# Fitting a helical minibinder to an acidic face of a response regulator

A protein surface that mixes acidic side chains with exposed hydrophobic ones poses a chemical problem. A partner has to cover the greasy parts while replacing any hydrogen bonds that the charged groups lose to water. Our target, a two-component system response regulator from Marinobacter, presents such a surface.

Target sequence: MDNIQATTPLVLIAEDDPDDRMLIREAFEERCPNCRLRFVQDGEELMAFIGESLSDAQNLSPSVLPDMVLLDLNMPLKDGRESLIELRNIALFEQVPTVVMTTSESDEDKQFCLANGADDYLVKPSSYTKLLDAVESLQPYFLKNTGNH

The starting design is a 92-residue helical minibinder, rich in arginine.

Starting sequence: MSRRRRRRRRRRRRRRRRRRRRRRFLLRFEYRVRKELKPALRYRGMSERRIERILDRVEERLASIFYSGRFDNEYEFERFLERVMEELERLL

Structure prediction before any mutation:
């Protein structure tokens, strides 16, 4: 039995639509079954999660820091563009990969997100099979190779 | 702000919302198709790679039919999909 410090990866997913949350959950369960998912439904819930992570870090408690953030742009209240900028200004999250996944095919939205610190920009797929493939393609962002030392 | 500009913005928002809803509806149905068909294909001894190719083709065809404009509402589309499911199960 190996003593490698392996933790279950945590993916934080900001998505307001319950059908898209269900579809994303099912795709992760099928292609990435060994990760934990945390959903937030808007930018305010996202910032609340971040506030918890900051509080844990200040109290020297184990931080619940995600291994990746998957962010939809089209959210009510505080939208994903505002959320991306705020997230990228938080030092604790500087090393956390942030991938935007959204319906917009606009080059302007893509360039805005990449210029503001997104590590990748994915258009929400047009089929469930393509959603499975997209989720699988995200593994390098959250499945870090920590066991080869 | 003119009334004409406000009406154009409202029309664009409605079209985007409808497109998102149609995408989600189609993906939910495709998820259901995969959930019902994959066990049957496995019982026939198909590899996971071949199963994925078949399901991708089924999903592409359903999207083509769905976006062709043949259905007036989601109820008619659901009835069509039930018939498609029956046919696929028969072929397996």
């Amino acid at each position: 039995m190996d003593n490698i410090q392996a933790t279950t990866p945590l993916v934080l997913i900001a998505e307001d639509d319950p059908d898209d949350r269900m579809l994303i959950r099912e795709a992760f369960e099928e292609r990435c079954p060994n990760c934990r998912l945390r959903f937030v439904q808007d930018g305010e819930e996202l910032m609340a999660f971040i506030g918890e992570s900051l509080s844990d870090a200040q109290n020297l408690s184990p931080s619940v820091l995600p291994d990746m953030v998957l962010l939809d742009l089209n959210m009510p209240l505080k939208d994903g563009r505002e959320s991306l900028i705020e997230l990228r200004n938080i030092a604790l999250f500087e090393q956390v990969p942030t991938v935007v996944m959204t319906t917009s095919e606009s080059d302007e939205d893509k360039q805005f997100c990449l210029a503001n610190g997104a590590d990748d920009y994915l258009v929400k797929p047009s089929s469930y099979t393509k959603l499975l493939d997209a989720v699988e393609s995200l593994q390098p962002y959250f499945l870090k190779n920590t066991g080869n030392h | 702000m003119s009334r004409r500009r406000r009406r154009r913005r409202r029309r664009r928002r409605r079209r985007r919302r409808r497109r998102r809803r149609r995408r989600r509806f189609l993906l939910r149905f495709e998820y259901r198709v995969r959930k019902e068909l994959k066990p049957a294909l496995r019982y026939r001894g198909m590899s996971e790679r071949r199963i994925e190719r078949i399901l991708d083709r089924v999903e592409e065809r359903l999207a083509s039919i769905f976006y062709s404009g043949r259905f007036d509402n989601e109820y008619e589309f659901e009835r069509f999909l039930e018939r498609v499911m029956e046919e696929l199960e028969r072929l397996l």

The site includes an acidic stretch of the target (D17, D19, D20, E26 and E30) with M22 and L23 set among its charges. Beside it, a loop running from K124 to S127 leads into a helix bearing Y128 and T129. The binder lays its first helix across this surface, while its second reaches target T129.

All complexes here are computer models, so every binding outcome is a prediction and not a measurement. Each variant is built on the current lead, the best design so far, and compared with it.

## 1. Position 61

Changing R to E at position 61 is predicted to be beneficial. Neither side chain at this spot on the second helix makes steady contact with the target, so the interface offers no explanation. The variant becomes the current lead.

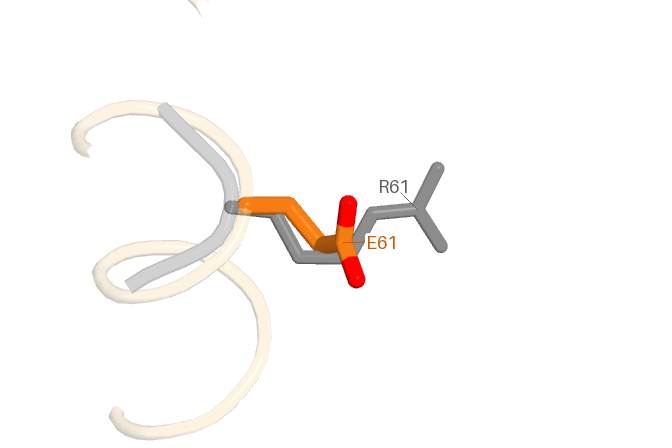
R to E at position 61, with no target residue close enough to draw; in the close-ups, old side chains are gray, new ones orange and target residues blue. These views use one predicted model apiece and draw its polar contacts as dashes; the description keeps to bonds found in a majority of the models.

## 2. Position 16

With R to W at position 16, the modelled interaction gets much weaker. The arginine, on the first helix, has no lasting target contact to lose, yet the tryptophan variant cannot be placed reliably on the target. The cause is unclear, and the lead stays.

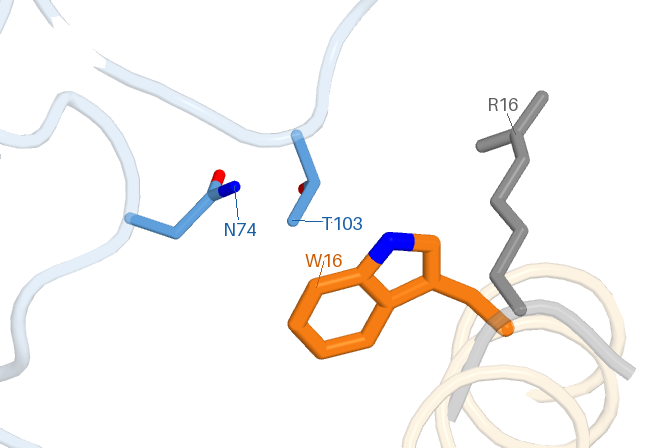
R to W at position 16, overlaid on the earlier pose near target N74 and T103.

## 3. Positions 2, 16 and 56

Combining S to P at position 2, R to W at position 16 and D to E at position 56 is predicted to be strongly deleterious. Binder P2 makes no steady contact, W16 rests against target N74, and E56 packs on target T129, which the aspartate only grazes. Binder R19 also gains a salt bridge to target E105. These added contacts do not explain the decline, and the variant is dropped.

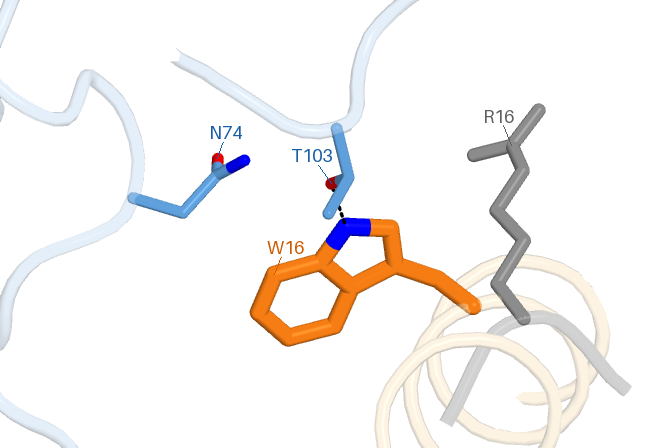
R to W at position 16, with target N74 and T103.

## 4. Positions 26, 27 and 30

This variant carries L to F at position 26, L to E at position 27 and E to K at position 30. It is far less likely to bind, by the model, and has no dependable pose.

In the lead, binder L26 only brushes target S126, but L27 nestles against target L23, S127 and Y128. Binder E30 hydrogen-bonds to the backbone of target Y128. A charge in the leucine's hydrophobic niche is plausibly costly, although the three effects cannot be separated. None is kept.

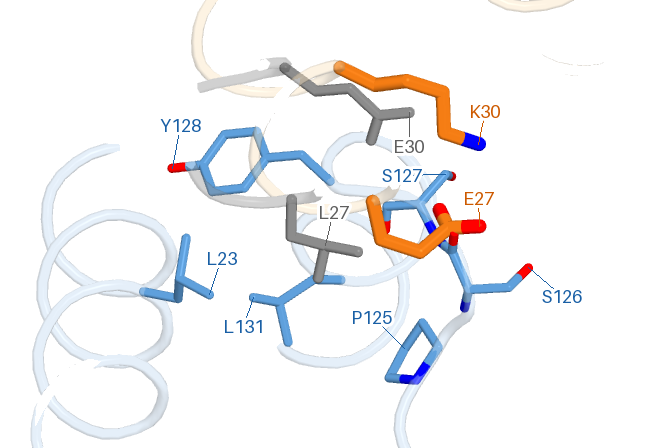
L to E at position 27 and E to K at position 30, overlaid on the earlier pose beside target L23, S127 and Y128.

## 5. Positions 24, 27 and 28

Together, R to H at position 24, L to F at position 27 and R to H at position 28 are predicted to impair binding severely. In the lead, binder R24 forms a salt bridge with target D17, and R28 with target D19. Histidine is shorter and mostly uncharged, so it probably replaces neither, while phenylalanine may crowd the leucine's niche. No convincing complex emerges, and the lead is unchanged.

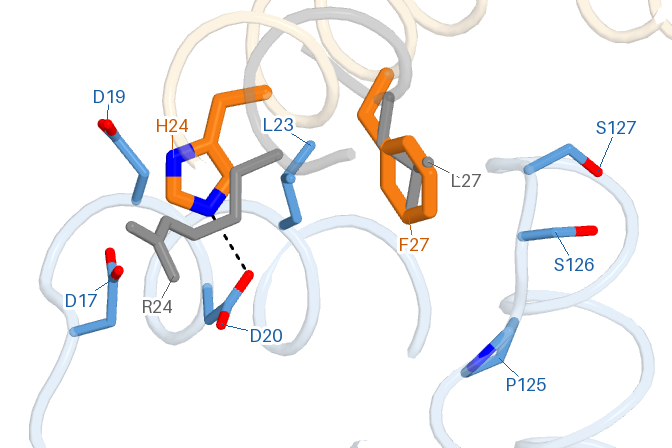
L to F at position 27 and R to H at position 24, near target D17, D19, D20 and L23.

## 6. Position 27

On its own, L to Q at position 27 is predicted to be very harmful. Glutamine is close to leucine in size, but it brings a polar amide to the spot between target L23 and Y128, and the model no longer settles on a pose. With the previous two variants, this suggests that the niche favors a nonpolar side chain of leucine's shape. The leucine stays.

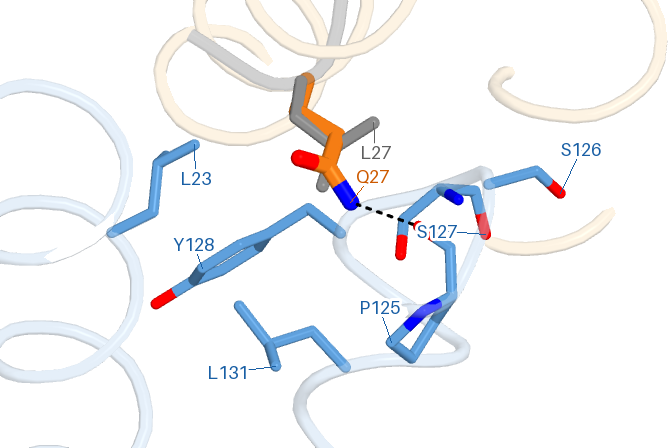
L to Q at position 27, with target L23, S127, Y128 and L131.

## 7. Positions 20, 34 and 59

R to K at position 20, R to E at position 34 and E to K at position 59 make the modelled interaction much weaker, leaving no trustworthy pose.

In the lead, binder R20 leans on target T103. Binder R34 pairs with target E30 and lies against Y128, while binder E59 hydrogen-bonds to target T129, including its backbone. Reversing these two charges would set acid against acid and remove a hydrogen-bond acceptor. Either could matter, and the set is discarded.

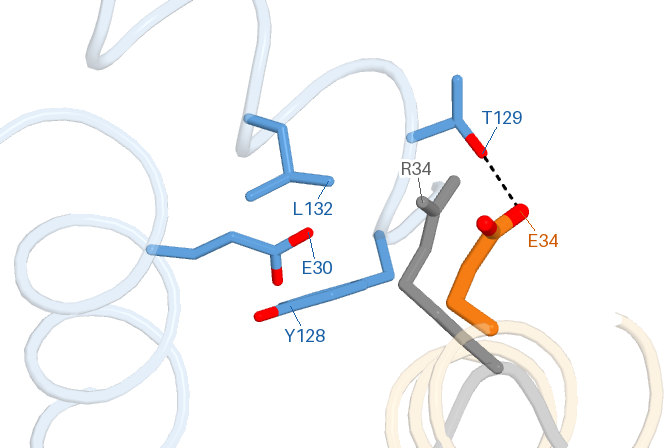
R to E at position 34, with target E30, Y128, T129 and L132.

## 8. Positions 4, 30 and 36

Introducing R to G at position 4, E to Q at position 30 and E to V at position 36 is predicted to improve binding. Of these, only position 30 steadily touches the target. Like the glutamate, glutamine packs on target S127 and hydrogen-bonds to the Y128 backbone, so that bond apparently needs no charge. A neutral amide may be cheaper to bury, but the unchanged contacts cannot show which substitution helps. All three join the lead.

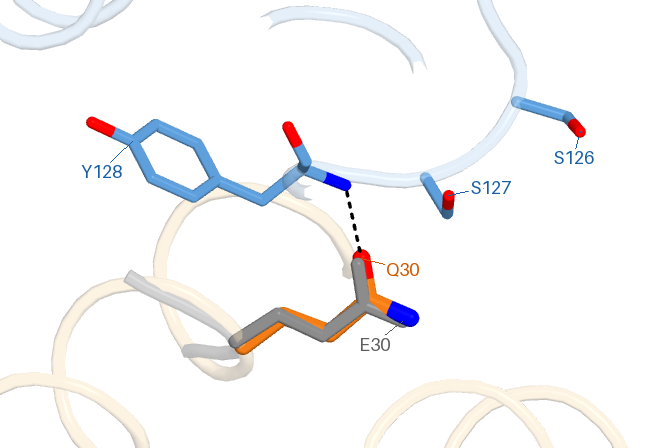
E to Q at position 30, with target S126, S127 and Y128.

## 9. Positions 19, 23 and 34

With R to K at position 19, R to W at position 23 and R to E at position 34, the design is much less likely to bind, by the model.

Binder R19 has no steady partner in the lead, but R23 forms a salt bridge with target D20 and a hydrogen bond to the P125 backbone. Tryptophan cannot supply that charge, and glutamate at position 34 would again face target E30. Lost charge pairing is a reasonable guess for why no reliable pose appears. The lead stands.

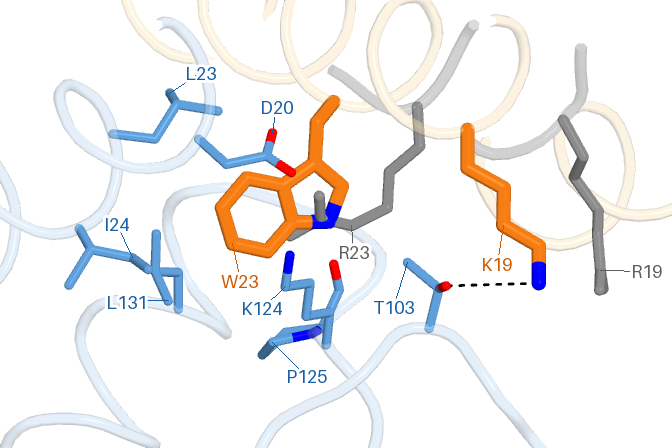
R to W at position 23 and R to K at position 19, near target D20, K124 and P125.

## 10. Positions 20 and 31

The pair R to Q at position 20 and Y to L at position 31 is predicted to be helpful. Binder Q20 still rests on target T103. Binder L31 gives up the tyrosine's hydrogen bond to target E26, but keeps packing on E26 and Y128 and also reaches M22.

Nearby, binder K35 gains a salt bridge to target E26 and L27 touches target S126. Binder R23 loses its bond to the target P125 backbone, and K38 comes close to the like-charged target R31. Better hydrophobic fit and a charged partner for E26 may outweigh those costs. Both substitutions carry forward.

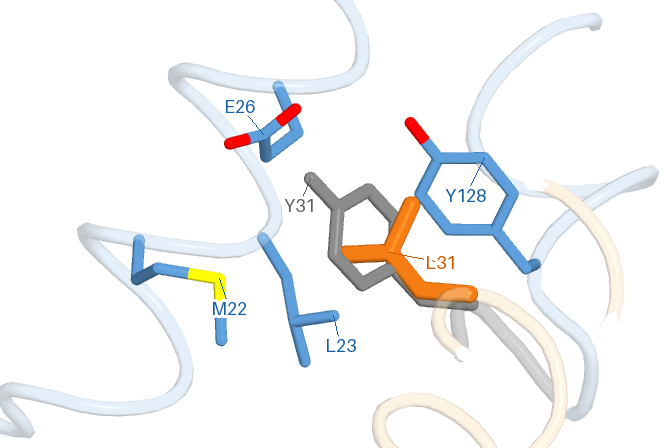
Y to L at position 31, with target M22, L23, E26 and Y128.

## 11. Positions 38, 56 and 59

After K to R at position 38, D to E at position 56 and E to D at position 59, the modelled interaction gets stronger. Each substitution preserves charge while altering reach. Binder R38 keeps the salt bridge to target E30 without the lysine's close approach to target R31. Binder E56 and D59 both pack on target T129, and D59 retains the hydrogen bonds.

Elsewhere, binder L27 trades target S126 for L131, Q30 packs on target Y128, and Y67 hydrogen-bonds to the target S126 backbone. The gain may reflect snugger seating overall, and this variant becomes the current lead.

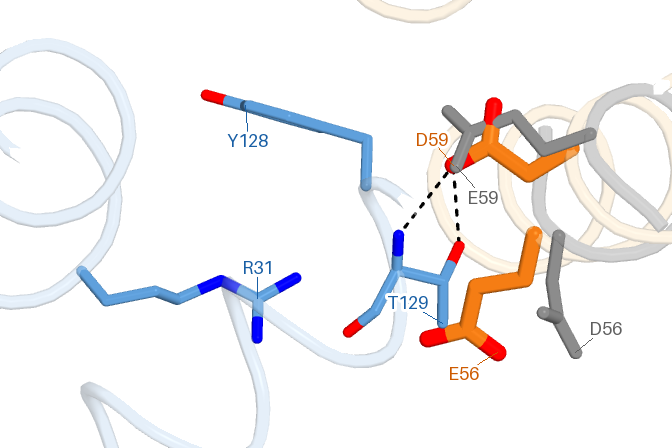
E to D at position 59 and D to E at position 56, with target R31, Y128 and T129.

## 12. Positions 9, 12 and 82

R to S at position 9, R to E at position 12 and E to R at position 82 are together predicted to be neutral. These sites on the first and third helices have no steady target contact before or after, which probably explains the tolerance. The lead is retained.

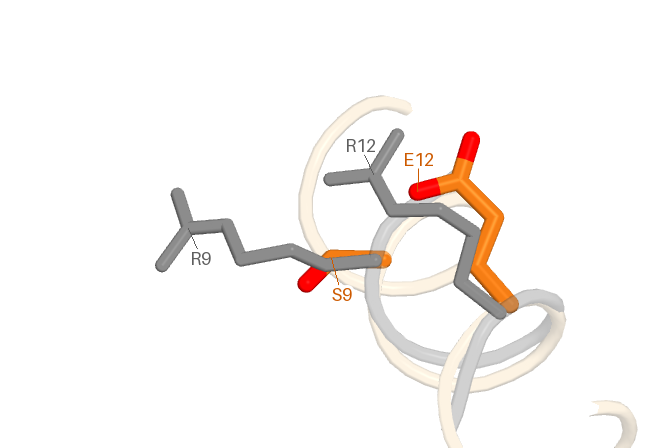
R to S at position 9 and R to E at position 12, with the old binder overlaid on the new pose and no target residue in range.

## 13. Positions 2, 3 and 70

Adding S to P at position 2, R to P at position 3 and R to K at position 70 leaves the modelled interaction about the same. Proline is usually tolerated at the very start of a helix, position 70 lies in a loop, and none of the three engages the target. They are not adopted.

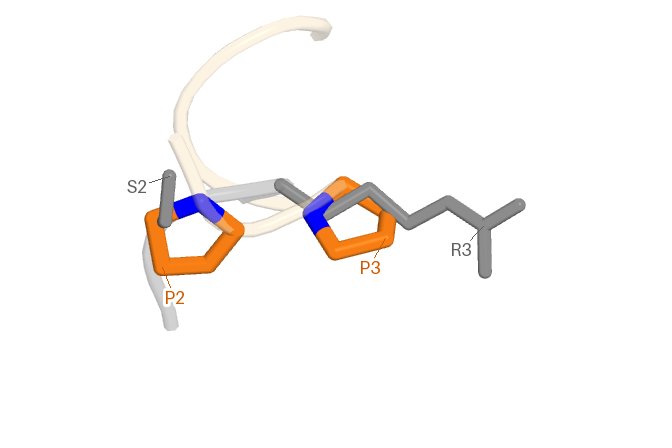
S to P at position 2 and R to P at position 3, with no target residue nearby.

## 14. Positions 2 and 16

S to P at position 2 with R to W at position 16 is predicted to be harmless. Binder R16 only skims target T103, whereas W16 packs on target N74 and T103 and hydrogen-bonds to the latter. Those contacts bring no clear gain, so the lead stays. The contrast with variants 2 and 3 suggests that the tryptophan's effect depends on the rest of the binder.

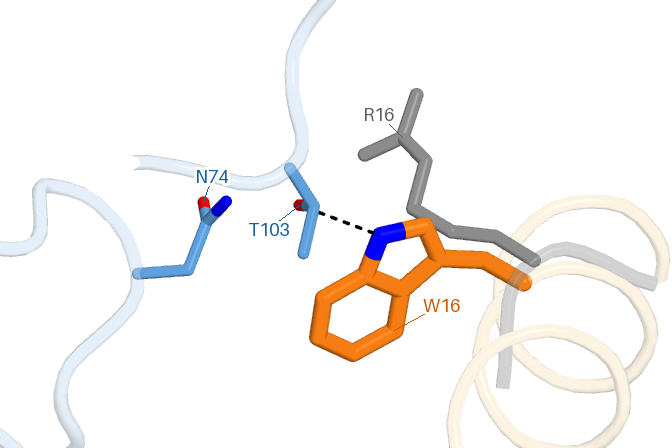
R to W at position 16, beside target N74 and T103.

## 15. Position 2

Alone, S to P at position 2 is predicted to be neutral. The position remains out of contact, and although binder L27 regains its touch on target S126, the lead is not replaced.

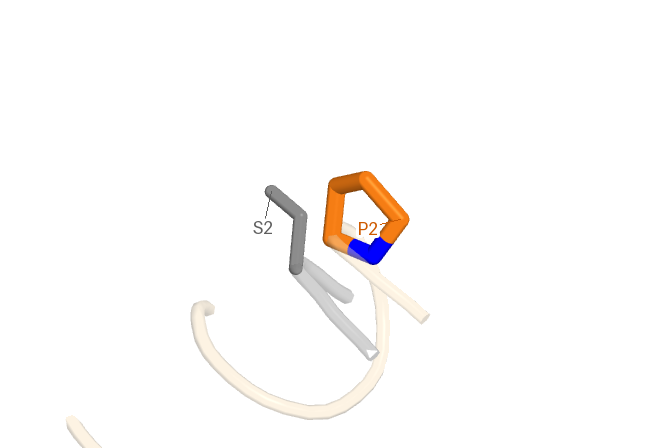
S to P at position 2, with no target residue close enough to draw.

## 16. Position 1

M to P at position 1 leaves the design about as likely to bind, by the model. Neither residue at the binder's tip holds onto the target, and the methionine stays.

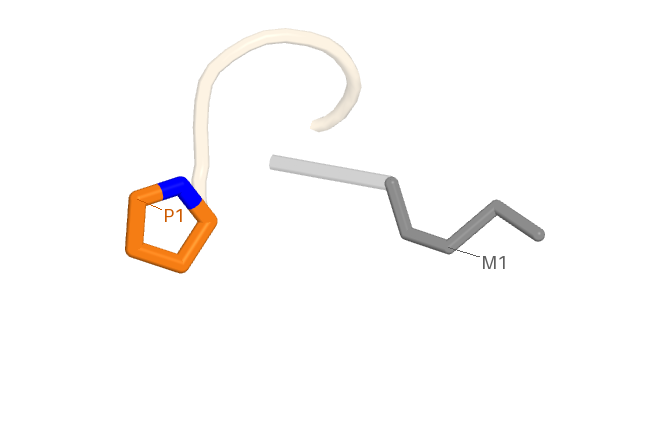
M to P at position 1, with the old binder overlaid on the new pose and no target residue in range.

## 17. Positions 1 and 16

Pairing M to P at position 1 with R to W at position 16 is predicted to be harmless. Binder P1 makes no steady contact, while W16 again packs on target N74 and T103 and hydrogen-bonds to T103. More contact need not mean better predicted binding, and neither substitution is kept.

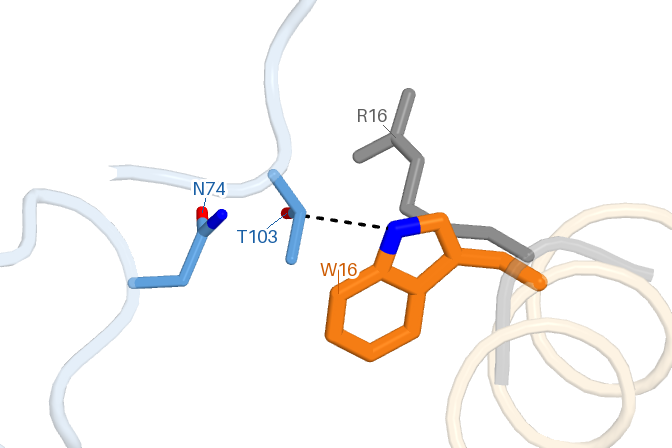
R to W at position 16, shown with target N74 and T103.

## The resulting design

The best design is variant 11, which also carries the substitutions from variants 1, 8 and 10. It is predicted to bind far better than the start, and its interface is modelled with confidence.

Final sequence: MSRGRRRRRRRRRRRRRRRQRRRRFLLRFQLRVRKVLRPALRYRGMSERRIERILERVDEELASIFYSGRFDNEYEFERFLERVMEELERLL

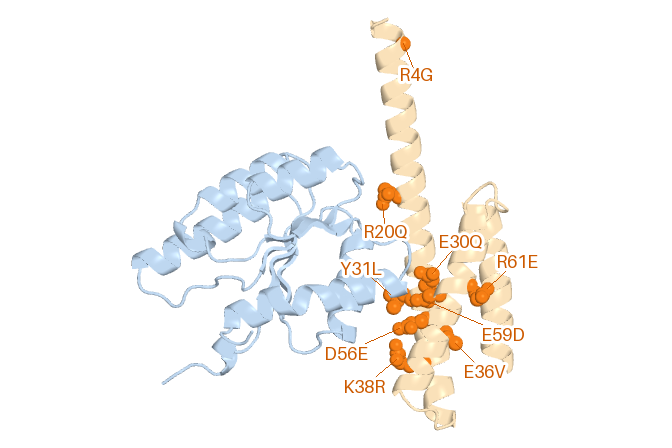
The final complex, with the target pale blue, the binder pale orange and side chains that differ from the start as orange spheres.

## What this target wants

The predictions favor a hydrophobic center edged by positive charge. The clearest case is leucine at binder position 27, against target L23, Y128 and L131, with L31 extending the patch. Around them, binder R23, R24 and R28 pair with the target's D17, D19 and D20 cluster, K35 with target E26, and R34 and R38 with target E30.

Near target Y128 and T129, the models favor hydrogen-bonding side chains, namely glutamine at binder position 30 and aspartate at 59, supported by E56 and Y67. Position 20 needs no charge to rest on target T103.

The predictions argue against polar or bulky replacements at position 27, removing the arginines that face the aspartates, an acid at 34, and lysine at 30 or 59. Except for glutamine at 27, these warnings come from combined substitutions and are less certain. Tryptophan at 16 is neutral at best in these models, and prolines at the binder's tip offer no predicted advantage.